# Reading a minibinder interface, one side chain at a time

The target is a DUF3303 domain-containing protein.

Target sequence: MLFMVIEHFRGGNPLPVYNRFRSQGRLAPEGLTYVSSWVSEDLTTCYQVMETKERKLLDEWIANWNDVVDFEVVPVITSAEASSKVFRNGSE

Starting binder sequence: SPAEELEAAKRRLVKRVKRAIFEKEEELKGEIGEEEAEAIAMALLVELYILYDNLRSREDVSLEEFLELLRERLREVASFADELFER

The predicted pose of the binder on its target:
């Protein structure tokens, strides 16, 4: 299962997040895999793709950051997978 | 258990390499400036943490294999990467 995790740095302040990451890493539990991430040009928001078999691992990871980040979690699929589903549903 | 001991060994290696990165960062600040030194250190830490997160509990990845993957990936970031494993 893929998730787009939208991370809003509290107060628009990236420093607490980057300071913790620098010293402690991502603090991701076993089974939660980092895929890729991008940061808005104004440095207020990170868009990060994570993969896991268990939704609870996202909740565990979020708990390590919830003091400095406000999270939005969106279940996602690849564009190729979406295309397959769209045309399969239309062919019923 | 052997899996827990392997993961603990990988964690100890990562902690040692992280310390070496911070030490090298301090040396570089005097040579190329603070901003550039911090950028290189962060690039090294990003790759270090990606490999640790993805491989730490892989029982089919030995400590020696994990070390070699770290060396290879960090060399792509900085030519001095091998030093990080010697100190």
């Amino acid at each position: 299962m893929l998730f787009m995790v939208i991370e809003h740095f509290r107060g628009g302040n990236p420093l607490p997040v980057y300071n913790r990451f620098r010293s402690q890493g991502r603090l991701a539990p076993e089974g939660l895999t980092y895929v890729s991430s991008w940061v808005s040009e104004d440095l207020t928001t990170c868009y990060q793709v994570m993969e896991t078999k268990e939704r609870k691992l996202l909740d565990e990871w979020i708990a390590n950051w919830n003091d400095v980040v406000d999270f939005e979690v969106v279940p996602v699929i690849t564009s190729a997978e979406a295309s397959s589903k769209v045309f399969r549903n239309g062919s019923e | 258990s052997p899996a827990e001991e392997l993961e603990a060994a990988k964690r100890r290696l990562v902690k040692r390499v992280k310390r070496a990165i911070f030490e090298k960062e301090e040396e570089l600040k005097g040579e190329i400036g603070e901003e550039e030194a911090e950028a290189i250190a962060m690039a090294l830490l990003v790759e270090l943490y990606i490999l640790y997160d993805n491989l730490r509990s892989r029982e089919d990845v030995s400590l020696e294999e994990f070390l070699e993957l770290l060396r290879e990936r960090l060399r792509e970031v900085a030519s001095f990467a091998d030093e990080l494993f010697e100190r």

Every structure and outcome here comes from computation, and none has been measured.

## 1. D53N

Asp53, in the binder's second helix, forms a salt bridge with target Arg26. This replacement keeps roughly the same shape but removes the charge.

In simulations of the complex, the D53N candidate binds far less favorably than its parent, the best design so far. No reliable bound arrangement emerges, which suggests that a neutral amide cannot stand in for the carboxylate opposite Arg26. Asp53 stays.

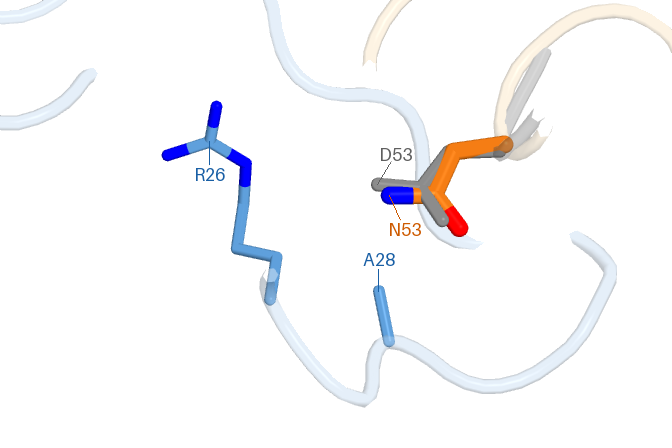
D53N overlaid on the parent's pose, with the old side chain in gray, the new one in orange, and target Arg26 and Ala28 in blue. Each close-up shows one of several predicted models, with close polar atoms joined by dashes; a bond that most other predictions lack is treated as absent in the text.

## 2. K18A

Lys18, in the binder's first helix, donates a hydrogen bond to the backbone of target Ser23. Alanine cuts it back to a methyl group.

The predicted outcome for binding is a steep decline, and Lys18 is kept. The candidate cannot be placed on the target with confidence, perhaps because alanine has neither the reach nor the donor group of lysine.

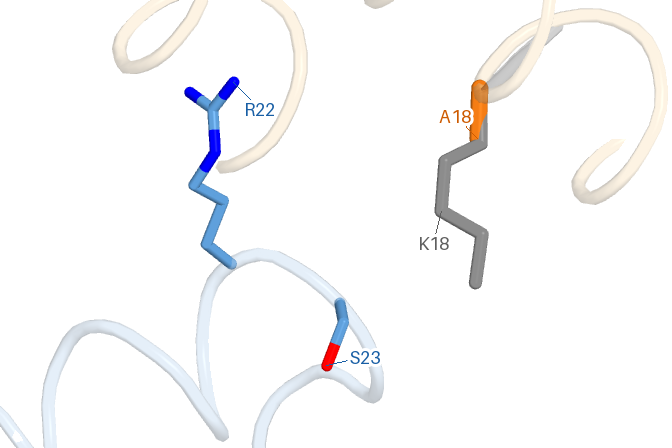
K18A overlaid on the parent's pose, beside target Arg22 and Ser23.

## 3. N54Q

Asn54, in the binder's second helix, only grazes target Tyr34 and Thr33. Glutamine carries the same amide one carbon farther out.

Modelled binding improves greatly, and this candidate becomes the parent. Gln54 rests against target Tyr34 and hydrogen bonds to the backbone of Val35. Binder Asp53 adds packing against target Arg26 and Tyr34, plus a backbone-to-backbone hydrogen bond with the latter, while binder Tyr49 loses touch with target Gln24. The extra length probably lets the amide reach the target's strand.

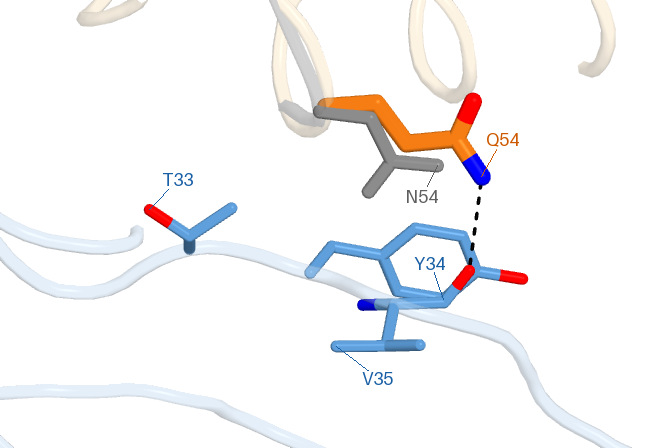
N54Q with target Thr33, Tyr34 and Val35, the parent overlaid on the candidate's pose.

## 4. F22D

Phe22, in the binder's first helix, lies against target Arg22. Aspartate offers that arginine a negative charge in place of an aromatic ring.

The prediction is a large loss of affinity, so Phe22 remains. Asp22 finds no lasting contact, and two hydrogen bonds disappear: binder Lys18 to target Ser23, and binder Asp53 to target Tyr34. The ring likely provides a broad surface for the arginine that a short acid cannot match.

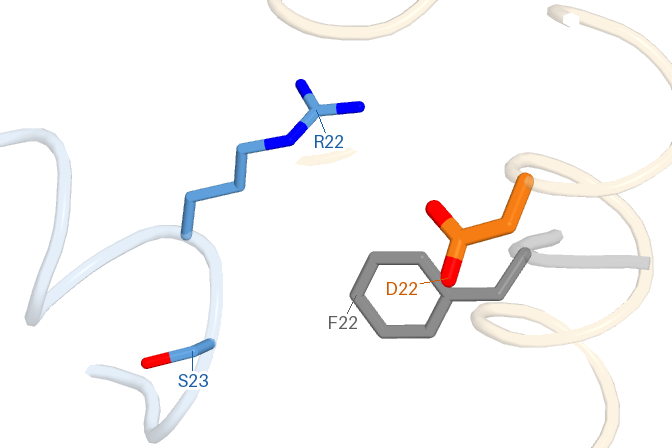
F22D beside target Arg22 and Ser23.

## 5. K18L

Leucine replaces binder Lys18, the hydrogen bond partner of the target's Ser23 backbone. It keeps hydrocarbon bulk but has no amino group.

Against the parent, K18L is predicted to make a far poorer binder, and it is dropped. The model yields no trustworthy complex. As with alanine, the missing charged tip is a plausible cause, and bulk does not appear to compensate.

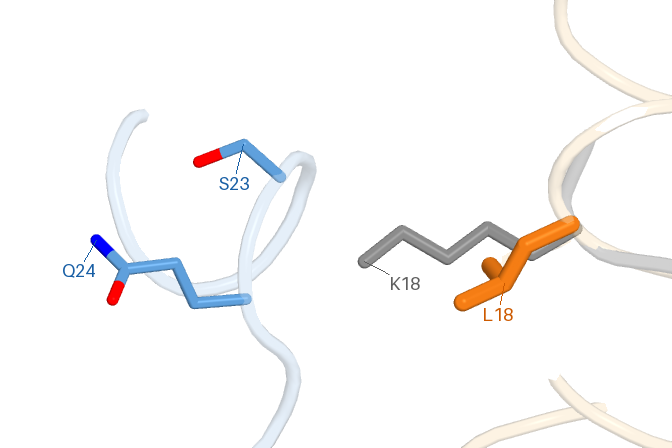
K18L overlaid on the parent's pose, near target Ser23 and Gln24.

## 6. F22E

Binder Phe22, whose ring contacts target Arg22, becomes glutamate, an acid with more reach than aspartate.

In simulations, this candidate binds much less favorably, leaving the parent in place. Glu22 has no steady partner on the target. Binder Val46 gains contact with target Phe21, but binder Tyr49 and Asp53 lose their hydrogen bonds to the backbones of target Arg22 and Tyr34, respectively. Lost ring packing would account for the results with both acids.

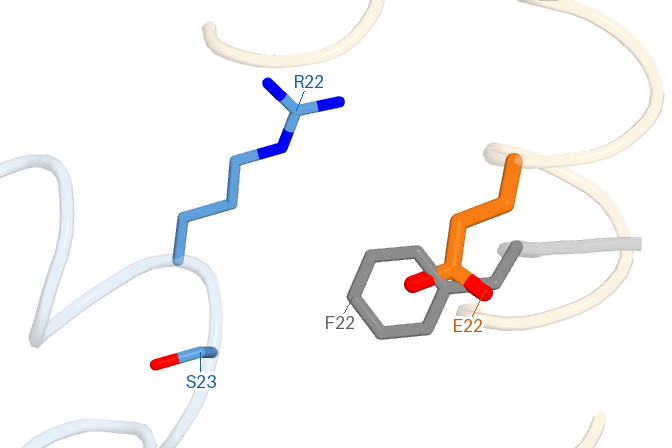
F22E with target Arg22 and Ser23.

## 7. K18H

Binder Lys18, which reaches the backbone of target Ser23, is changed to histidine, another side chain that can donate a hydrogen bond.

The computed outcome is a sharp decline in binding, so lysine stays. There is no dependable pose to inspect. Histidine is shorter, stiffer and mostly uncharged at neutral pH, so the position may need lysine's reach or charge as well as a donor.

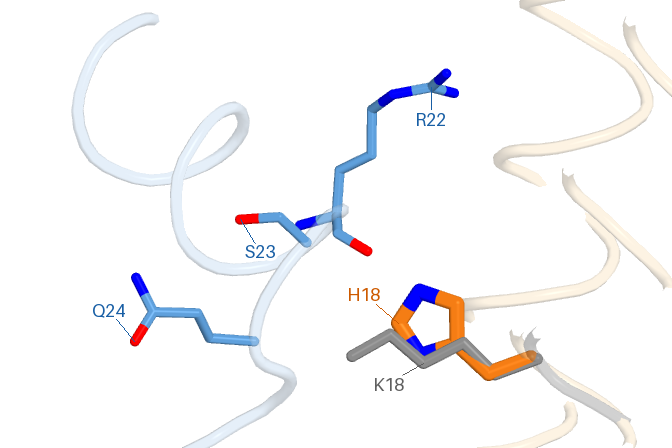
K18H overlaid on the parent's pose, with target Arg22, Ser23 and Gln24.

## 8. D53E

Binder Asp53 now nestles against target Arg26 and Tyr34, making a salt bridge to the first and a backbone hydrogen bond to the second. Glutamate preserves the charge and adds a carbon.

Predicted binding deteriorates severely, and the replacement is set aside. The candidate settles into no convincing position on the target. Charge alone is apparently insufficient, and the longer side chain may fit this spot poorly.

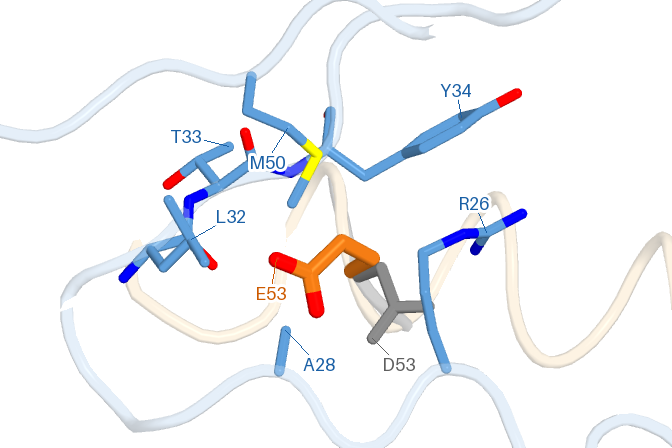
D53E overlaid on the parent's pose, among target Arg26, Ala28, Leu32, Thr33, Tyr34 and Met50.

## 9. R56K

Arg56, in the loop after the binder's second helix, hydrogen bonds to the backbones of target Ala28, Pro29 and Leu32 and leans on Ala28. Lysine retains its positive charge.

For R56K, the model predicts a large loss of affinity, and Arg56 is retained. Lys56 keeps only the hydrogen bond to Ala28. Arginine's wide guanidinium group can probably span the target loop's carbonyls in a way that a single amino group cannot.

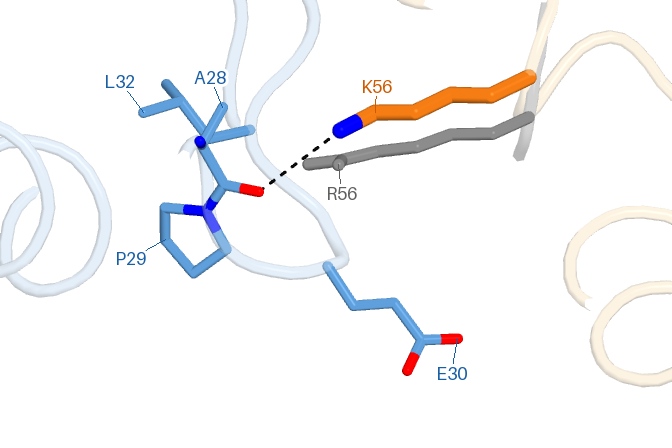
R56K beside target Ala28, Pro29, Glu30 and Leu32.

## 10. E7R

Glu7, in the binder's first helix, touches target Glu30, putting two negative charges close together. Arginine reverses the charge on the binder's side.

E7R is predicted to make a better binder, and it joins N54Q in the parent. Arg7 forms a salt bridge with Glu30, which also gains a salt bridge from binder Arg56 and a hydrogen bond from binder Ser57. Turning repulsion into attraction is the likely benefit.

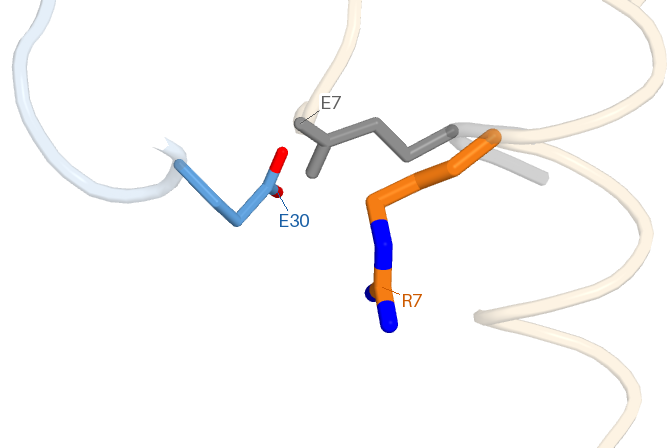
E7R opposite target Glu30.

## 11. K18A

With Arg7 in place, alanine again replaces binder Lys18 and removes the group that bonds to the target's Ser23 backbone.

The simulated candidate binds far less favorably than the parent and is discarded. Once more, its placement on the target is uncertain. The added attraction to target Glu30 does not seem to make up for losing this lysine.

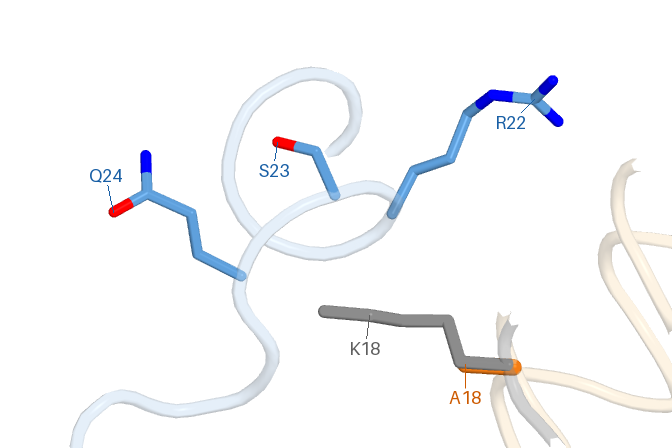
K18A overlaid on the parent's pose, near target Arg22, Ser23 and Gln24.

## 12. D53E

Binder Asp53 still contacts target Tyr34 and pairs with target Arg26. It is lengthened to glutamate, this time in the parent carrying Arg7.

The expected outcome for binding is a large decline, so aspartate stays. Here the contacts can be read: Glu53 keeps the salt bridge but leaves Tyr34, and binder Gln54 loses both target Tyr34 and Val35. Binder Met42 also parts from target Tyr18, although binder Tyr49 regains target Gln24. Accommodating the longer acid seems to cost the binder its hold on the strand.

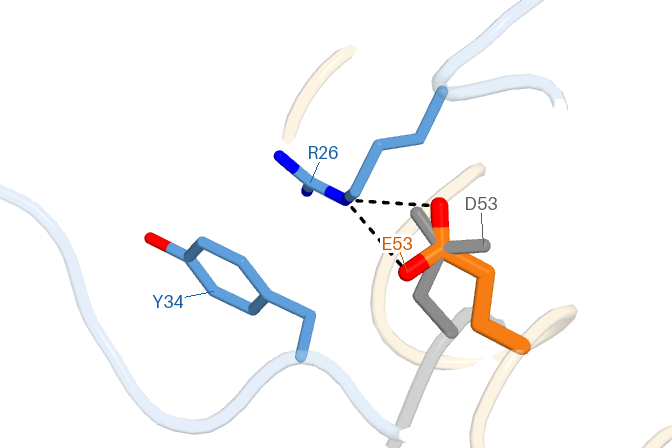
D53E with target Arg26 and Tyr34.

## 13. D53G

Glycine removes the side chain that binder Asp53 sets against target Arg26 and Tyr34.

Computed binding deteriorates greatly, and the parent stands. Gly53 makes no persistent contact, binder Gln54 lets go of the target strand, and binder Met42 loses target Tyr18. Added contacts from binder Val46 to target Phe21 and binder Tyr49 to target Gln24 do not compensate. Lost charge and packing probably both matter, and glycine may also loosen the helix.

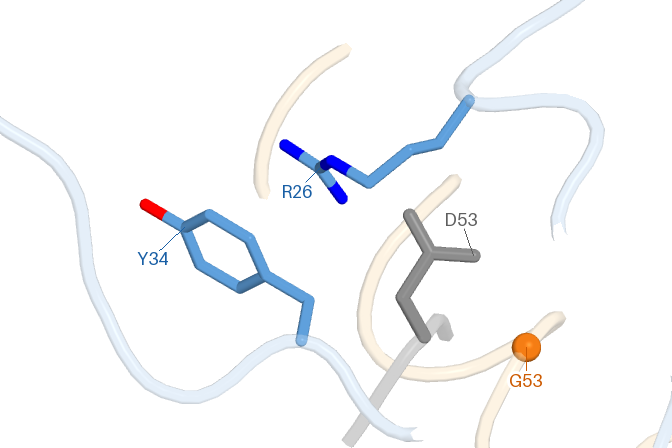
D53G beside target Arg26 and Tyr34.

## 14. F22D

Aspartate again replaces the ring of binder Phe22 next to target Arg22, now with Arg7 present.

The predicted result is a heavy loss of affinity, and Phe22 is kept. Asp22 holds no stable contact. Binder Lys18 touches target Ser23 but no longer hydrogen bonds to it, binder Tyr49 loses its bond to target Arg22, and binder Arg56 loses its salt bridge to target Glu30. The ring appears to help hold other contacts in register.

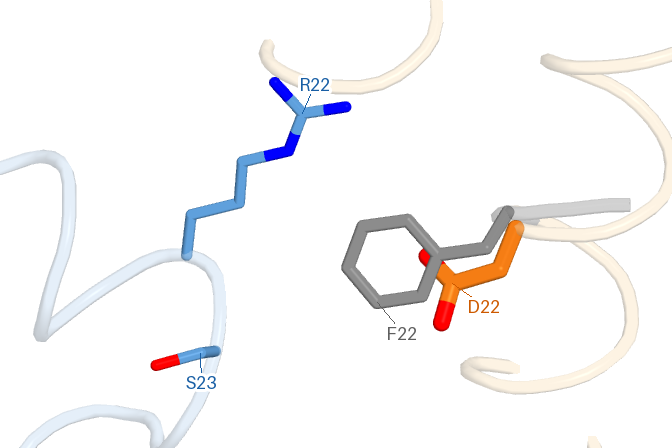
F22D near target Arg22 and Ser23.

## 15. I50N

Ile50, in the binder's second helix, sits against target Tyr34. Asparagine swaps its branched hydrocarbon for a small polar amide.

Against the parent, I50N is predicted to give a better binder, and it is carried forward with E7R/N54Q. Asn50 maintains the Tyr34 contact and adds a hydrogen bond to target Arg26. A polar group likely suits this spot because it gives the arginine a partner while still touching the ring.

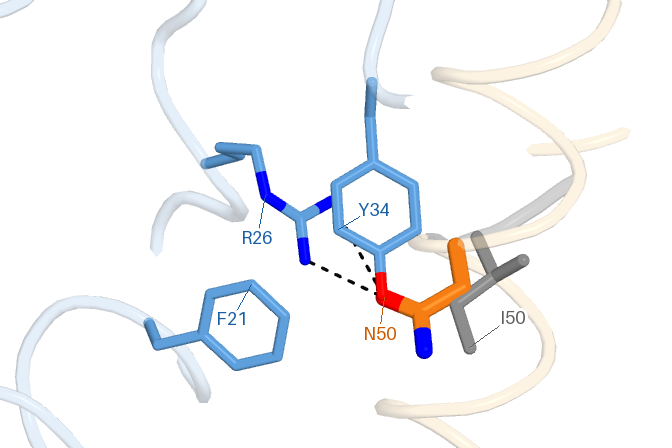
I50N among target Phe21, Arg26 and Tyr34.

## 16. E38K

Glu38, in the binder's second helix, makes only glancing contact with target Arg22. Lysine flips its charge.

In simulations, the candidate binds about as favorably as the parent, which keeps Glu38. Lys38 lies against Arg22, bringing like charges together. The added packing may offset the repulsion, or the position may contribute little; the contacts do not settle which.

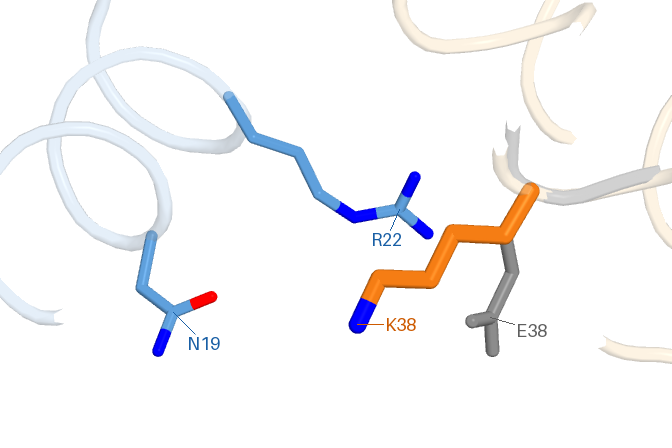
E38K with target Asn19 and Arg22.

## 17. F22E

In the parent that includes Asn50, glutamate takes the place of binder Phe22 and its ring contact with target Arg22.

The modelled outcome is a decline in binding, so the ring stays. Glu22 again fails to engage the target steadily. Binder Lys18 and Tyr49 lose their hydrogen bonds to the target backbone, and binder Met42 loses target Phe21. This supports the idea that Phe22 steadies the surrounding interface.

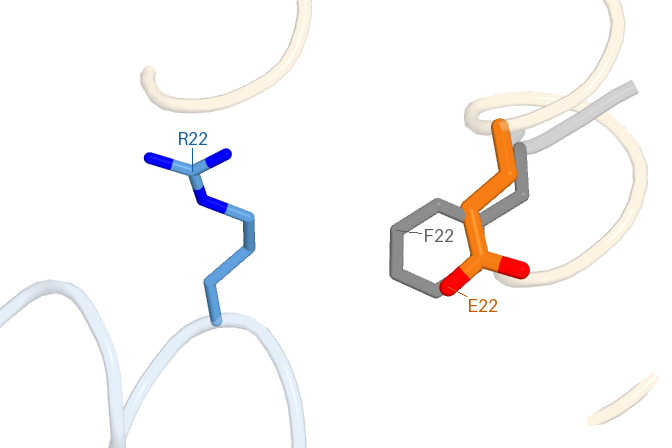
F22E beside target Arg22.

## 18. R56P

Binder Arg56 currently hydrogen bonds to the backbones of target Ala28 and Pro29. Proline has no donor and restricts the shape of a loop.

Predicted binding deteriorates, and Arg56 remains. Pro56 makes no sustained contact with the target. As with lysine, lost backbone hydrogen bonds are the likely cause. The smaller penalty does not show that proline is preferable to lysine, since the two candidates have different parents.

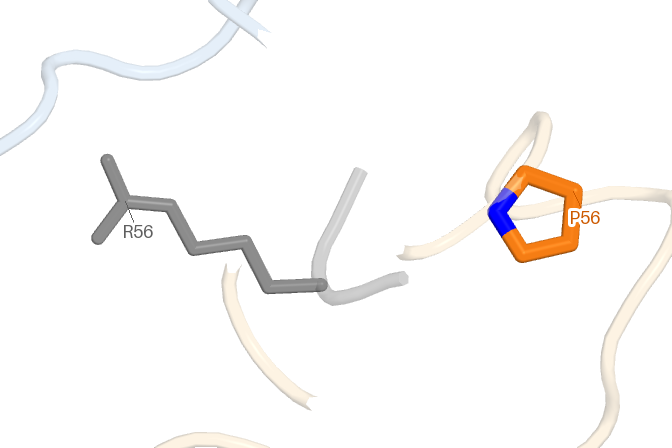
R56P with the parent overlaid on the candidate's pose and no target residue near enough to draw.

## 19. E25K

Glu25, in the binder's first helix, forms a salt bridge with target Arg22. Lysine puts a positive charge there instead.

The prediction for E25K is a loss of affinity, and Glu25 stays. Lys25 has no consistent partner. Binder Glu38 picks up a salt bridge to Arg22, but binder Tyr49 loses its hydrogen bond to that residue. Packing also lapses between binder Arg7 and target Glu30, and between binder Met42 and target Phe21. An acid at position 25 seems better placed to hold the arginine than one at 38 alone.

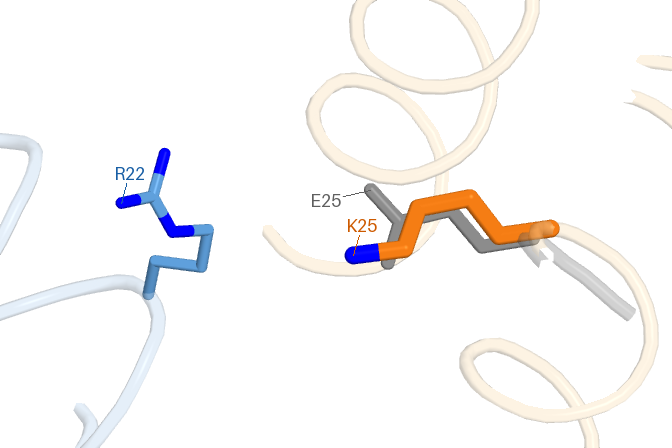
E25K opposite target Arg22.

## The resulting design

The best design overall is candidate 15, which carries E7R/I50N/N54Q. It is predicted to bind far better than the starting design, and its interface is modelled with confidence.

Final binder sequence: SPAEELRAAKRRLVKRVKRAIFEKEEELKGEIGEEEAEAIAMALLVELYNLYDQLRSREDVSLEEFLELLRERLREVASFADELFER

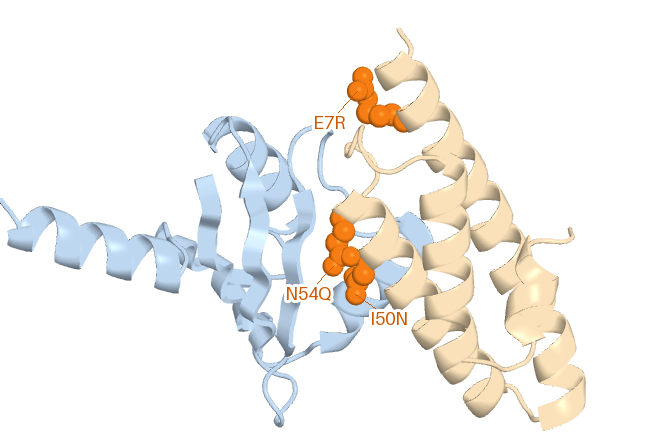
The whole final complex, with the target in pale blue, the binder in pale orange and the E7R/I50N/N54Q side chains as orange spheres.

## What this target wants from a binder

Along the target helix bearing Phe21, Arg22 and Ser23, the predictions favor nonpolar packing accompanied by well-placed polar groups. Binder Phe22, Met42, Leu45 and Tyr49 surround target Arg22, while binder Glu25 pairs with its charge and binder Lys18 reaches the backbone of target Ser23. The roles of Met42, Leu45 and Tyr49 rest on modelled contacts alone, since no candidate changes them.

Around target Arg26, Tyr34 and Val35, the predictions favor polar side chains of particular lengths. The binder does best with a small amide at 50, a short acid at 53 and the longer amide, glutamine, at 54. At the target loop from Ala28 to Glu30, they favor arginines: binder Arg56 for the backbone carbonyls and binder Arg7 for the glutamate.

The binder replacements to avoid, by these predictions, are acids at 22, lysine at 25, shorter uncharged residues at 18, glycine at 53 and proline at 56. Seemingly conservative changes deserve equal care, as D53N, D53E and R56K all bring large predicted losses. This target appears to care about where a side chain puts its charge and hydrogen bonding groups, down to a single carbon of length.